# A nanobody against the UPF0225 protein DVK44_30620

A phenylalanine sits on a loop near the C-terminus of DVK44_30620, an actinomycete UPF0225 protein, beside a surface that mixes aromatic and acidic side chains. We follow a nanobody at this site one edit at a time. The structures are all predicted, and each outcome comes from comparing modelled interfaces, with nothing measured.

Target sequence: MARRTSRTARTRTSARSAPGTAALTPTPPTAPAGPCPCGRGEPYGACCGRFHTGAAAAPTPELLMRSRYSAFALLDAPYLLRTWAPATRPARLDLDPGTRWTGLEILETTGGSAFHPAGTVTFRARFREGGRDGELLERSRFERYGGAWVYVDGTFPE

Starting nanobody: QVQLQESGGGLVQAGGSLTLSCAVSGLTSSSYIMGWFRQAPGKEREFVAAISWSGGSTYYTDSVKGRFTISRDNAKNTVFLQMNSLKPEDTAVYYCAAGSPLSFSPVGASSGYYYWGQGTQVTVSS

A model of the two together, with the target as the first chain:
């Protein structure tokens, strides 16, 4: 049986996706005054929400990484795609509403200043999936594209 | 060292079945996702299937839905691709790959997959 989709939408499976669809429901949208999913202690609208709405572009790889983490938590695939380097961007991004992101810790950054063409962010992200707690340790690479920072790819440091 | 090693490829007649395996070693500190990709002669590598870290979510490219099943056994650090009702157009080198749950894309570019196996040949004769 195909699970749909609902992708998006519509679903019926109770749920899809977002809205709905049926395993664990996705994290609901964060109100601008509520806490930002990235965990800096700022309200969402003054933190990652500024980047998600397009009011500003993330000025550093760290802030871009935080904004992409928040977008994963909020199932904002359009934001993720538009902040992905074109050479590495997937044609389609299906986010798993069954993954609940539960914490982000930035461990290290390199490059990424105003005169650097590239930078990295090493971070730990915690999540819950299938009733189990998981942990991602990753170094992500970022570069400039058209004056803005975009995500390229990453590695698992060990 | 991280190693991904595929096995189970071979020659099979159309309509037949094969099971591919991918053993993962050296990746103990991150909860990774797994994917299968394939590359036919003269074509670009394409996504086939992916599975989440817990195994609770799976994704397939349209041409294999209903015929292929991805699964994983985390106690053995092994991922499998069961391929049924094989067709000549399934002929390709099949690669397993391990990637980030944060950058997961079931149909997209390979940039979210950071480690790759060497590939195993699957040939489906008519």
């Amino acid at each position: 049986m195909a699970r749909r989709t609902s992708r998006t939408a519509r679903t019926r499976t109770s749920a899809r996706s977002a809205p709905g669809t049926a395993a664990l429901t996705p994290t609901p949208p964060t109100a601008p005054a509520g806490p930002c999913p990235c965990g800096r202690g700022e309200p969402y609208g003054a933190c990652c929400g500024r980047f998600h709405t397009g009011a500003a572009a993330a000025p550093t790889p760290e802030l871009l990484m935080r904004s992409r983490y928040s977008a994963f938590a909020l199932l904002d695939a359009p934001y993720l795609l538009r902040t992905w380097a074109p050479a590495t961007r997937p044609a389609r991004l299906d986010l798993d509403p069954g993954t609940r992101w539960t914490g982000l810790e930035i461990l290290e950054t390199t490059g990424g200043s105003a005169f650097h063409p590239a930078g990295t962010v090493t971070f730990r992200a915690r999540f819950r999936e299938g009733g189990r707690d998981g942990e991602l340790l990753e170094r992500s690479r970022f570069e400039r594209y058209g004056g803005a920072w975009v995500y390229v790819d990453g590695t698992f440091p060990e | 060292q991280v190693q991904l090693q595929e096995s189970g490829g071979g020659l099979v007649q159309a309509g037949g079945s094969l099971t591919l395996s991918c053993a993962v070693s050296g990746l103990t500190s991150s909860s990774y996702i797994m994917g299968w990709f394939r590359q036919a002669p003269g074509k670009e590598r394409e996504f086939v299937a992916a599975i989440s870290w817990s195994g609770g979510s799976t994704y397939y490219t349209d041409s294999v839905k209903g015929r292929f099943t991805i699964s994983r056994d985390n106690a053995k650090n092994t991922v499998f691709l069961q391929m049924n009702s094989l067709k000549p157009e399934d002929t390709a080198v099949y690669y397993c790959a391990a990637g980030s749950p944060l950058s997961f894309s079931p149909v997209g570019a390979s940039s979210g997959y950071y480690y790759w196996g060497q590939g195993t040949q699957v040939t489906v004769s008519s």

Numbering is sequential along each chain, with no antibody scheme. Initially, binder CDR1 lies along target Phe156 and the strand around Glu135, while CDR2 meets target Glu129. CDR3 reaches a hydrophobic patch formed by target Phe72, Trp101, Phe123 and Leu136. Every edit is in the binder.

## Gly99→Gln

With Gly99→Gln in CDR3, the nanobody ranks far lower than the start. The glycine only grazes target Phe156, and the variant has no reliable pose. A long side chain may not fit here, so glycine stays.

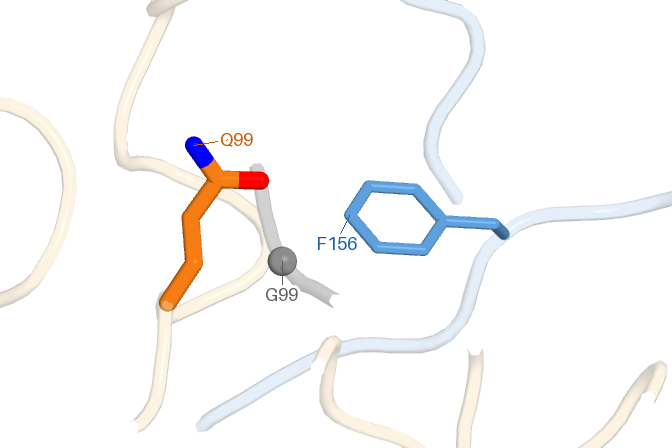
Gly99→Gln beside target Phe156, with the old residue in gray, the new in orange and the target in blue. Only one of the repeated predictions is pictured each time, with dashes for its possible hydrogen bonds; some don't hold up in repeat predictions, and the text doesn't count them.

## Gly56→Ser

Gly56→Ser in CDR2 is predicted to be advantageous and is carried forward. The glycine has no lasting contact, whereas serine brushes target Glu129 and Gly130, and binder Tyr59 leaves target Asp94. Such light contact hardly explains the gain, though serine may steady the loop.

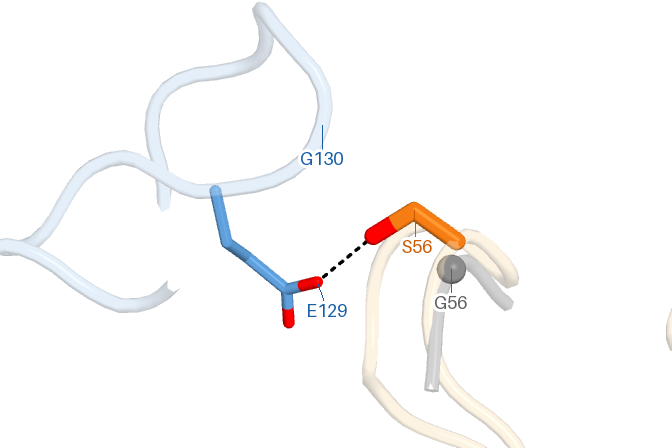
Gly56→Ser with target Glu129 and Gly130.

## Tyr115→Phe

In CDR3, Tyr115→Phe is predicted to be tolerated, ranking level with the best design so far. Either ring rests on target Phe156, suggesting that the hydroxyl is dispensable. Contacts elsewhere shift without net benefit, and tyrosine is retained.

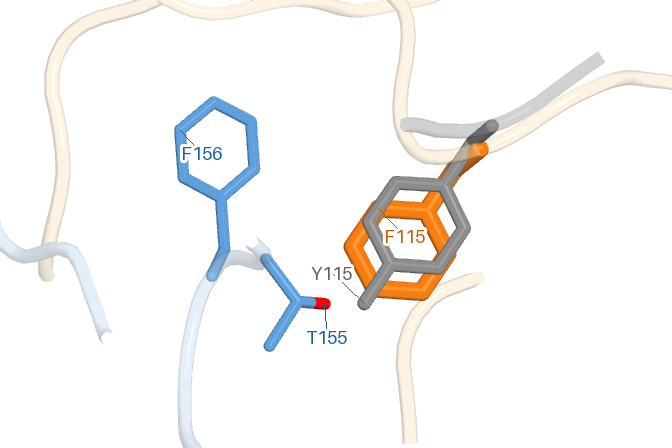
Tyr115→Phe with target Thr155 and Phe156.

## Gly99→Ser

Gly99→Ser comes out behind in the prediction and is dropped. Serine skims target Phe156 just as glycine does, but binder Trp53 loses its backbone hydrogen bond to target Glu129. Taken with the glutamine result, this suggests that CDR3 needs glycine's small size or backbone freedom here.

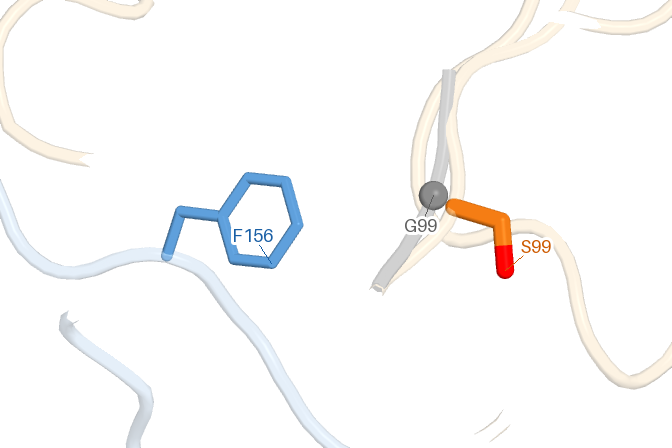
Gly99→Ser beside target Phe156.

## Ser30→Glu

The CDR1 edit Ser30→Glu is expected to give a much weaker binder. Serine hydrogen-bonds to the backbone of target Leu137 and lies against Phe156, while glutamate holds no consistent contact. A negative charge probably suits this acidic neighbourhood poorly, and the edit is discarded.

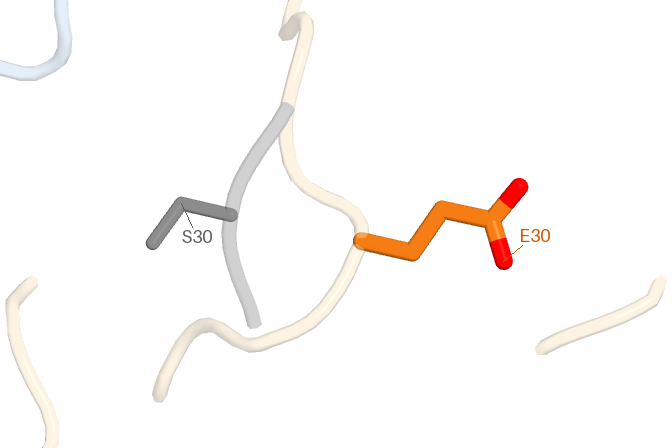
Ser30→Glu, with the old binder laid onto the new pose and no target residue near enough to draw.

## Tyr114→Gln

Tyr114→Gln in CDR3 ranks far lower and is set aside. Tyrosine hydrogen-bonds to target Glu138 and Tyr151 and lies across Glu138, Gly154, Thr155 and Phe156. Glutamine still touches Phe156 and bonds to the Gly154 backbone, but both original hydrogen bonds go, as does binder Tyr32's contact with Phe156. Polarity alone seems a poor substitute for the ring.

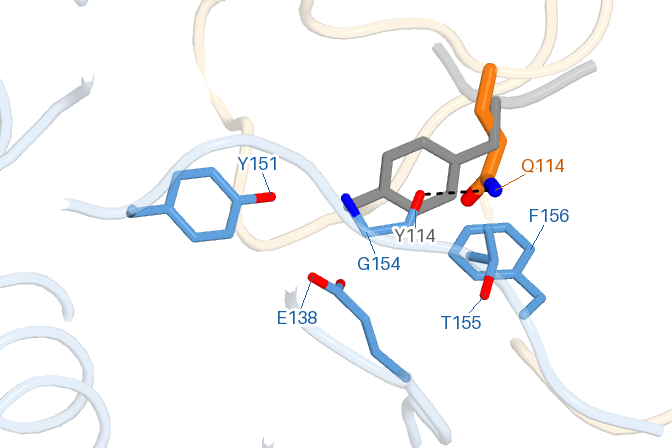
Tyr114→Gln among target Glu138, Tyr151, Gly154, Thr155 and Phe156.

## Tyr114→Thr

By the model, Tyr114→Thr makes the nanobody much less likely to bind. Threonine bonds to the backbone of target Gly154 and touches Thr155, but gives up Glu138, Tyr151 and Phe156. Both replacements suggest the value of a broad ring that holds a hydroxyl out towards Glu138, so tyrosine stays.

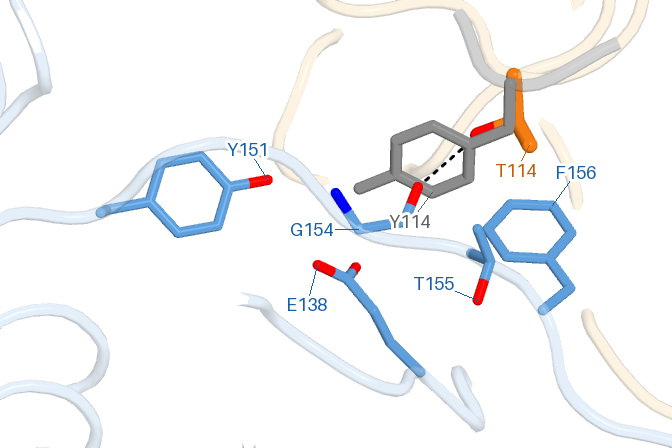
Tyr114→Thr among target Glu138, Tyr151, Gly154, Thr155 and Phe156.

## Leu102→Glu

Leu102→Glu in CDR3 is predicted to be severely damaging and is rejected. Leucine nestles among target Phe72, Trp101, Phe123 and Leu136; with glutamate, the model cannot place the nanobody convincingly. Stripping water from a carboxylate to bury it in this hydrophobic patch would be costly, which is the likely cause.

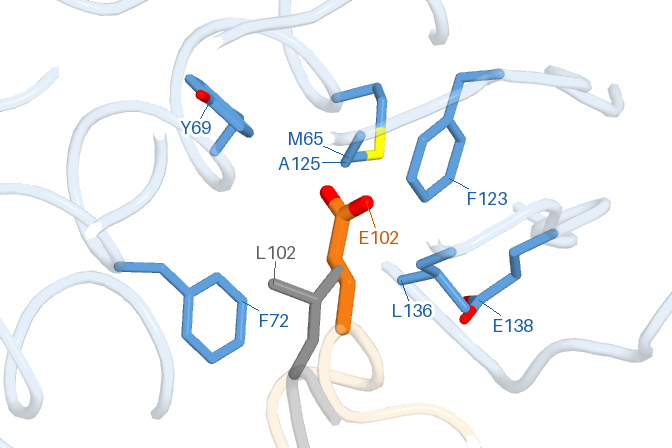
Leu102→Glu laid onto the earlier design's pose, near target Phe72, Phe123, Leu136 and Glu138.

## Val107→His

Val107→His in CDR3 comes out ahead in the prediction and joins Ser56 in the best design so far. Valine touches only target Arg92. Histidine keeps that contact and also leans on Asp94 and hydrogen-bonds to it, although binder Ser105 loses its bond to the Arg92 backbone. A polar ring seems better matched to this charged loop.

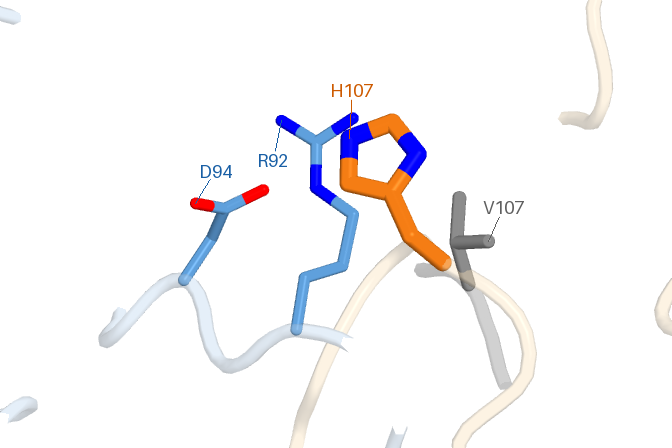
Val107→His with target Arg92 and Asp94.

## Ser100→Tyr

With Ser100→Tyr in CDR3, we expect a far weaker binder. Serine hydrogen-bonds to target Glu138 and sits against Phe156, whereas the tyrosine variant finds no dependable pose. The space probably takes a hydroxyl only on a short side chain, and serine remains.

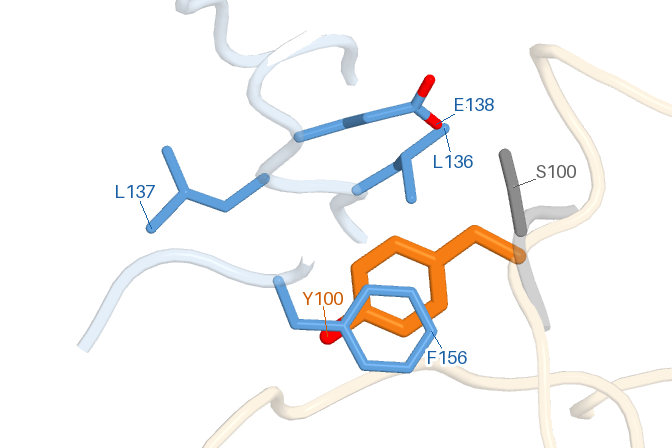
Ser100→Tyr near target Leu136, Leu137, Glu138 and Phe156.

## Ser52→Lys

Ser52→Lys in CDR2 leaves the ranking essentially unchanged and is not adopted. Serine hydrogen-bonds to target Glu129; lysine instead lies against Glu129 and Asp96 and forms a salt bridge with the latter. Binder Phe104 meanwhile loses its contact with Asp96. The acidic surface accepts a positive charge, but the gains and losses appear to cancel.

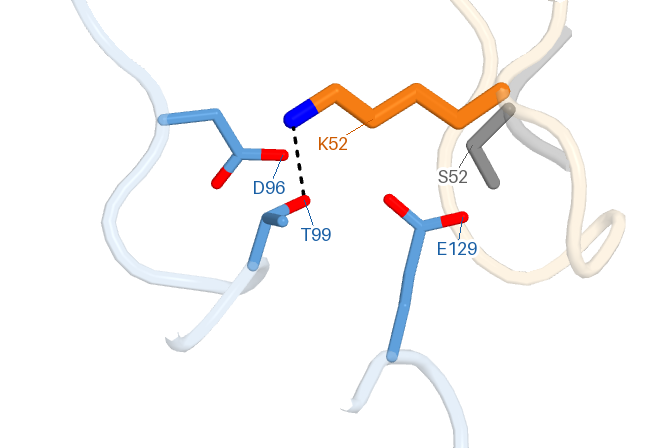
Ser52→Lys with target Asp96, Thr99 and Glu129.

## Ser29→Phe

Ser29→Phe in CDR1 falls far behind in the prediction and is discarded. Serine hydrogen-bonds to the backbone of target Pro157, while phenylalanine finds no stable partner. Binder Ser30 also loses target Leu137 and Phe156, and binder Ser31 loses target Phe127, suggesting that the ring displaces this stretch of CDR1.

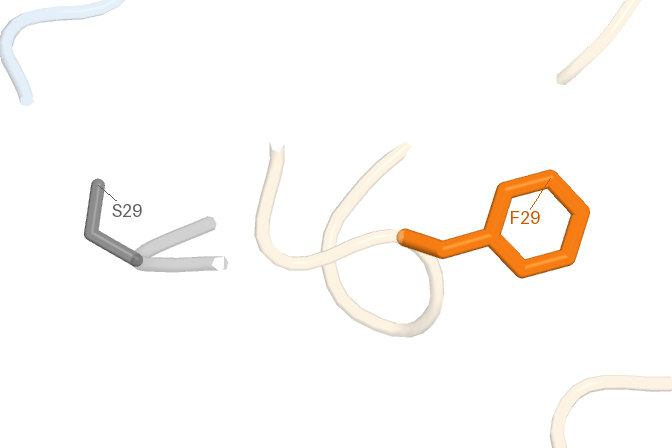
Ser29→Phe, with the old binder laid onto the new pose and no target residue close enough to show.

## Ser30→Pro

Ser30→Pro ranks higher and is kept alongside Ser56 and His107. Proline gives up serine's contacts with target Leu137 and Phe156 and rests on Glu135 instead. Its neighbours take over: binder Ser29 now bonds to the Leu137 backbone, and binder Thr28 touches target Pro157 and bonds to its backbone. Proline's restricted backbone may hold CDR1 in this arrangement.

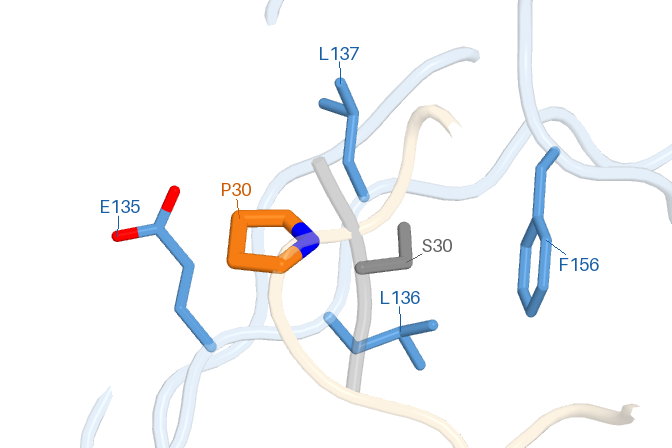
Ser30→Pro with target Glu135, Leu136, Leu137 and Phe156.

## Pro101→Asp

The model finds the nanobody less likely to bind after Pro101→Asp in CDR3. Proline sits against target Trp101, Phe127 and Leu136. Aspartate keeps only Trp101 and brings its negative charge close to target Glu129. Lost hydrophobic contact and repulsion plausibly outweigh the new hydrogen bonds elsewhere, so proline stays.

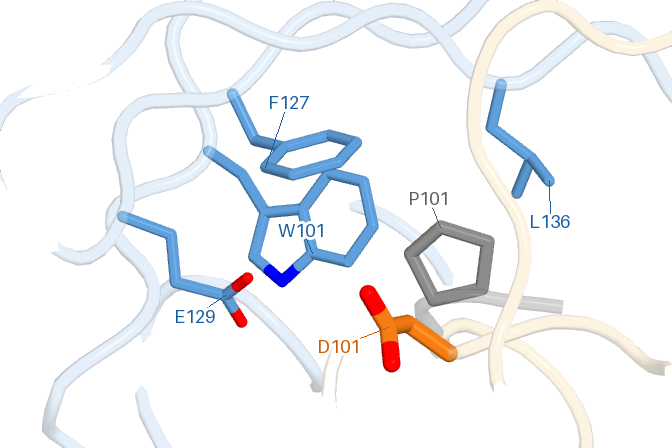
Pro101→Asp with target Trp101, Phe127, Glu129 and Leu136.

## Pro30→Leu

Pro30→Leu ranks lower and is not kept. Leucine touches target Phe156 in place of Glu135, and the hydrogen bonds from binder Thr28 and Ser29 to the target backbone disappear. This supports the idea that proline helps through loop shape more than through hydrophobicity.

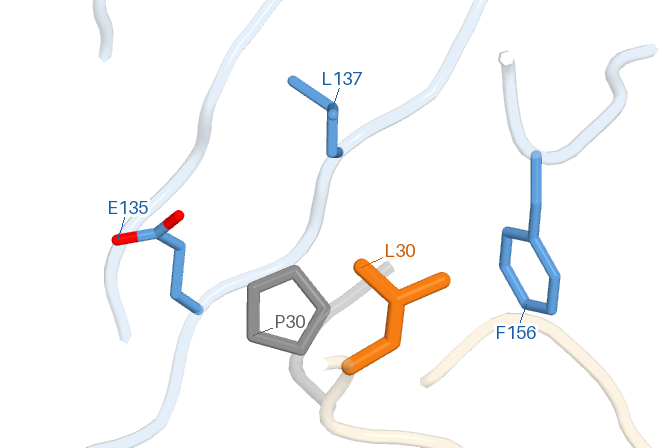
Pro30→Leu near target Glu135, Leu137 and Phe156.

## Thr28→Phe

Thr28→Phe in CDR1 is predicted to be damaging, and threonine is retained. Threonine rests on target Pro157 and hydrogen-bonds to its backbone, while phenylalanine makes no persistent contact. Binder Ser29 also lets go of target Leu137, so the cost appears to spread along the loop.

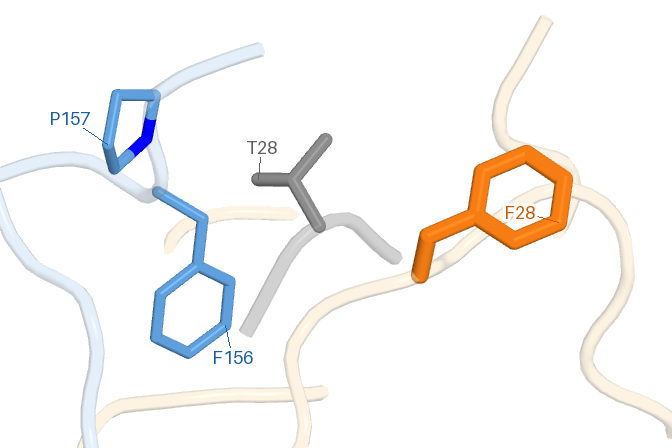
Thr28→Phe near target Phe156 and Pro157.

## Ser29→Tyr

Ser29→Tyr is expected to make a much weaker binder and is dropped. Serine bonds to the backbone of target Leu137 and touches Leu137 and Phe156. Tyrosine still touches Leu137, but trades that bond and Phe156 for Pro157 and its backbone, which binder Thr28 loses. As with phenylalanine, the ring seems too bulky to leave its neighbours in place.

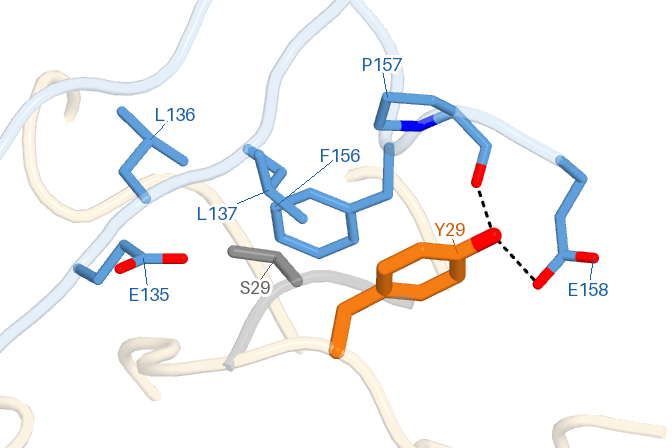
Ser29→Tyr near target Glu135, Leu137, Phe156 and Pro157.

## The resulting design

The best design overall carries Ser30→Pro, Gly56→Ser and Val107→His. It ranks far higher than the start, and its interface is predicted with confidence. In this model, binder Ser56 hydrogen-bonds to target Glu129.

Final nanobody: QVQLQESGGGLVQAGGSLTLSCAVSGLTSPSYIMGWFRQAPGKEREFVAAISWSGSSTYYTDSVKGRFTISRDNAKNTVFLQMNSLKPEDTAVYYCAAGSPLSFSPHGASSGYYYWGQGTQVTVSS

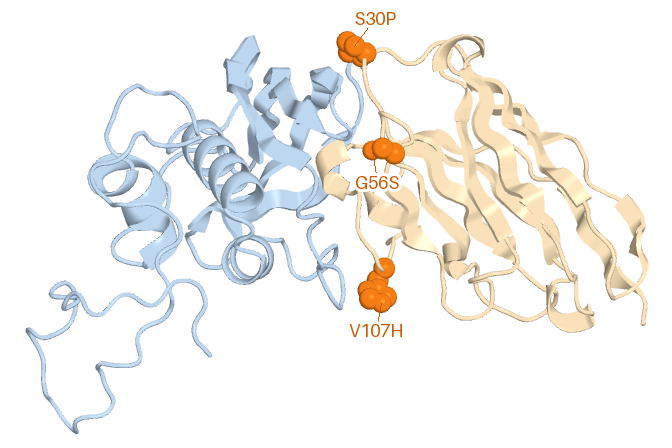
The final complex, with the target pale blue, the binder pale orange and the side chains that differ from the start as orange spheres.

## What this target wants

The predictions favor a hydrophobic CDR3 tip, with binder Pro101 and Leu102 against the patch around target Trp101 and Leu136. Beside it, they favor glycine at binder position 99, and Ser100 and Tyr114 hydrogen-bonding to target Glu138. Target Phe156 is met by the ring of Tyr114 and by either tyrosine or phenylalanine at binder position 115.

In CDR1, the model prefers small hydroxyl-bearing side chains at 28 and 29, bonding to the backbone of target Pro157 and Leu137, followed by proline at 30. On the charged margins, it favors binder Ser56 by target Glu129 and binder His107 by target Arg92 and Asp94. Lysine at binder position 52 is accepted without gain.

The predictions argue against acidic side chains at binder positions 30, 101 and 102, aromatic rings at 28, 29 and 100, adding a side chain at 99, and exchanging Tyr114 for a smaller polar residue.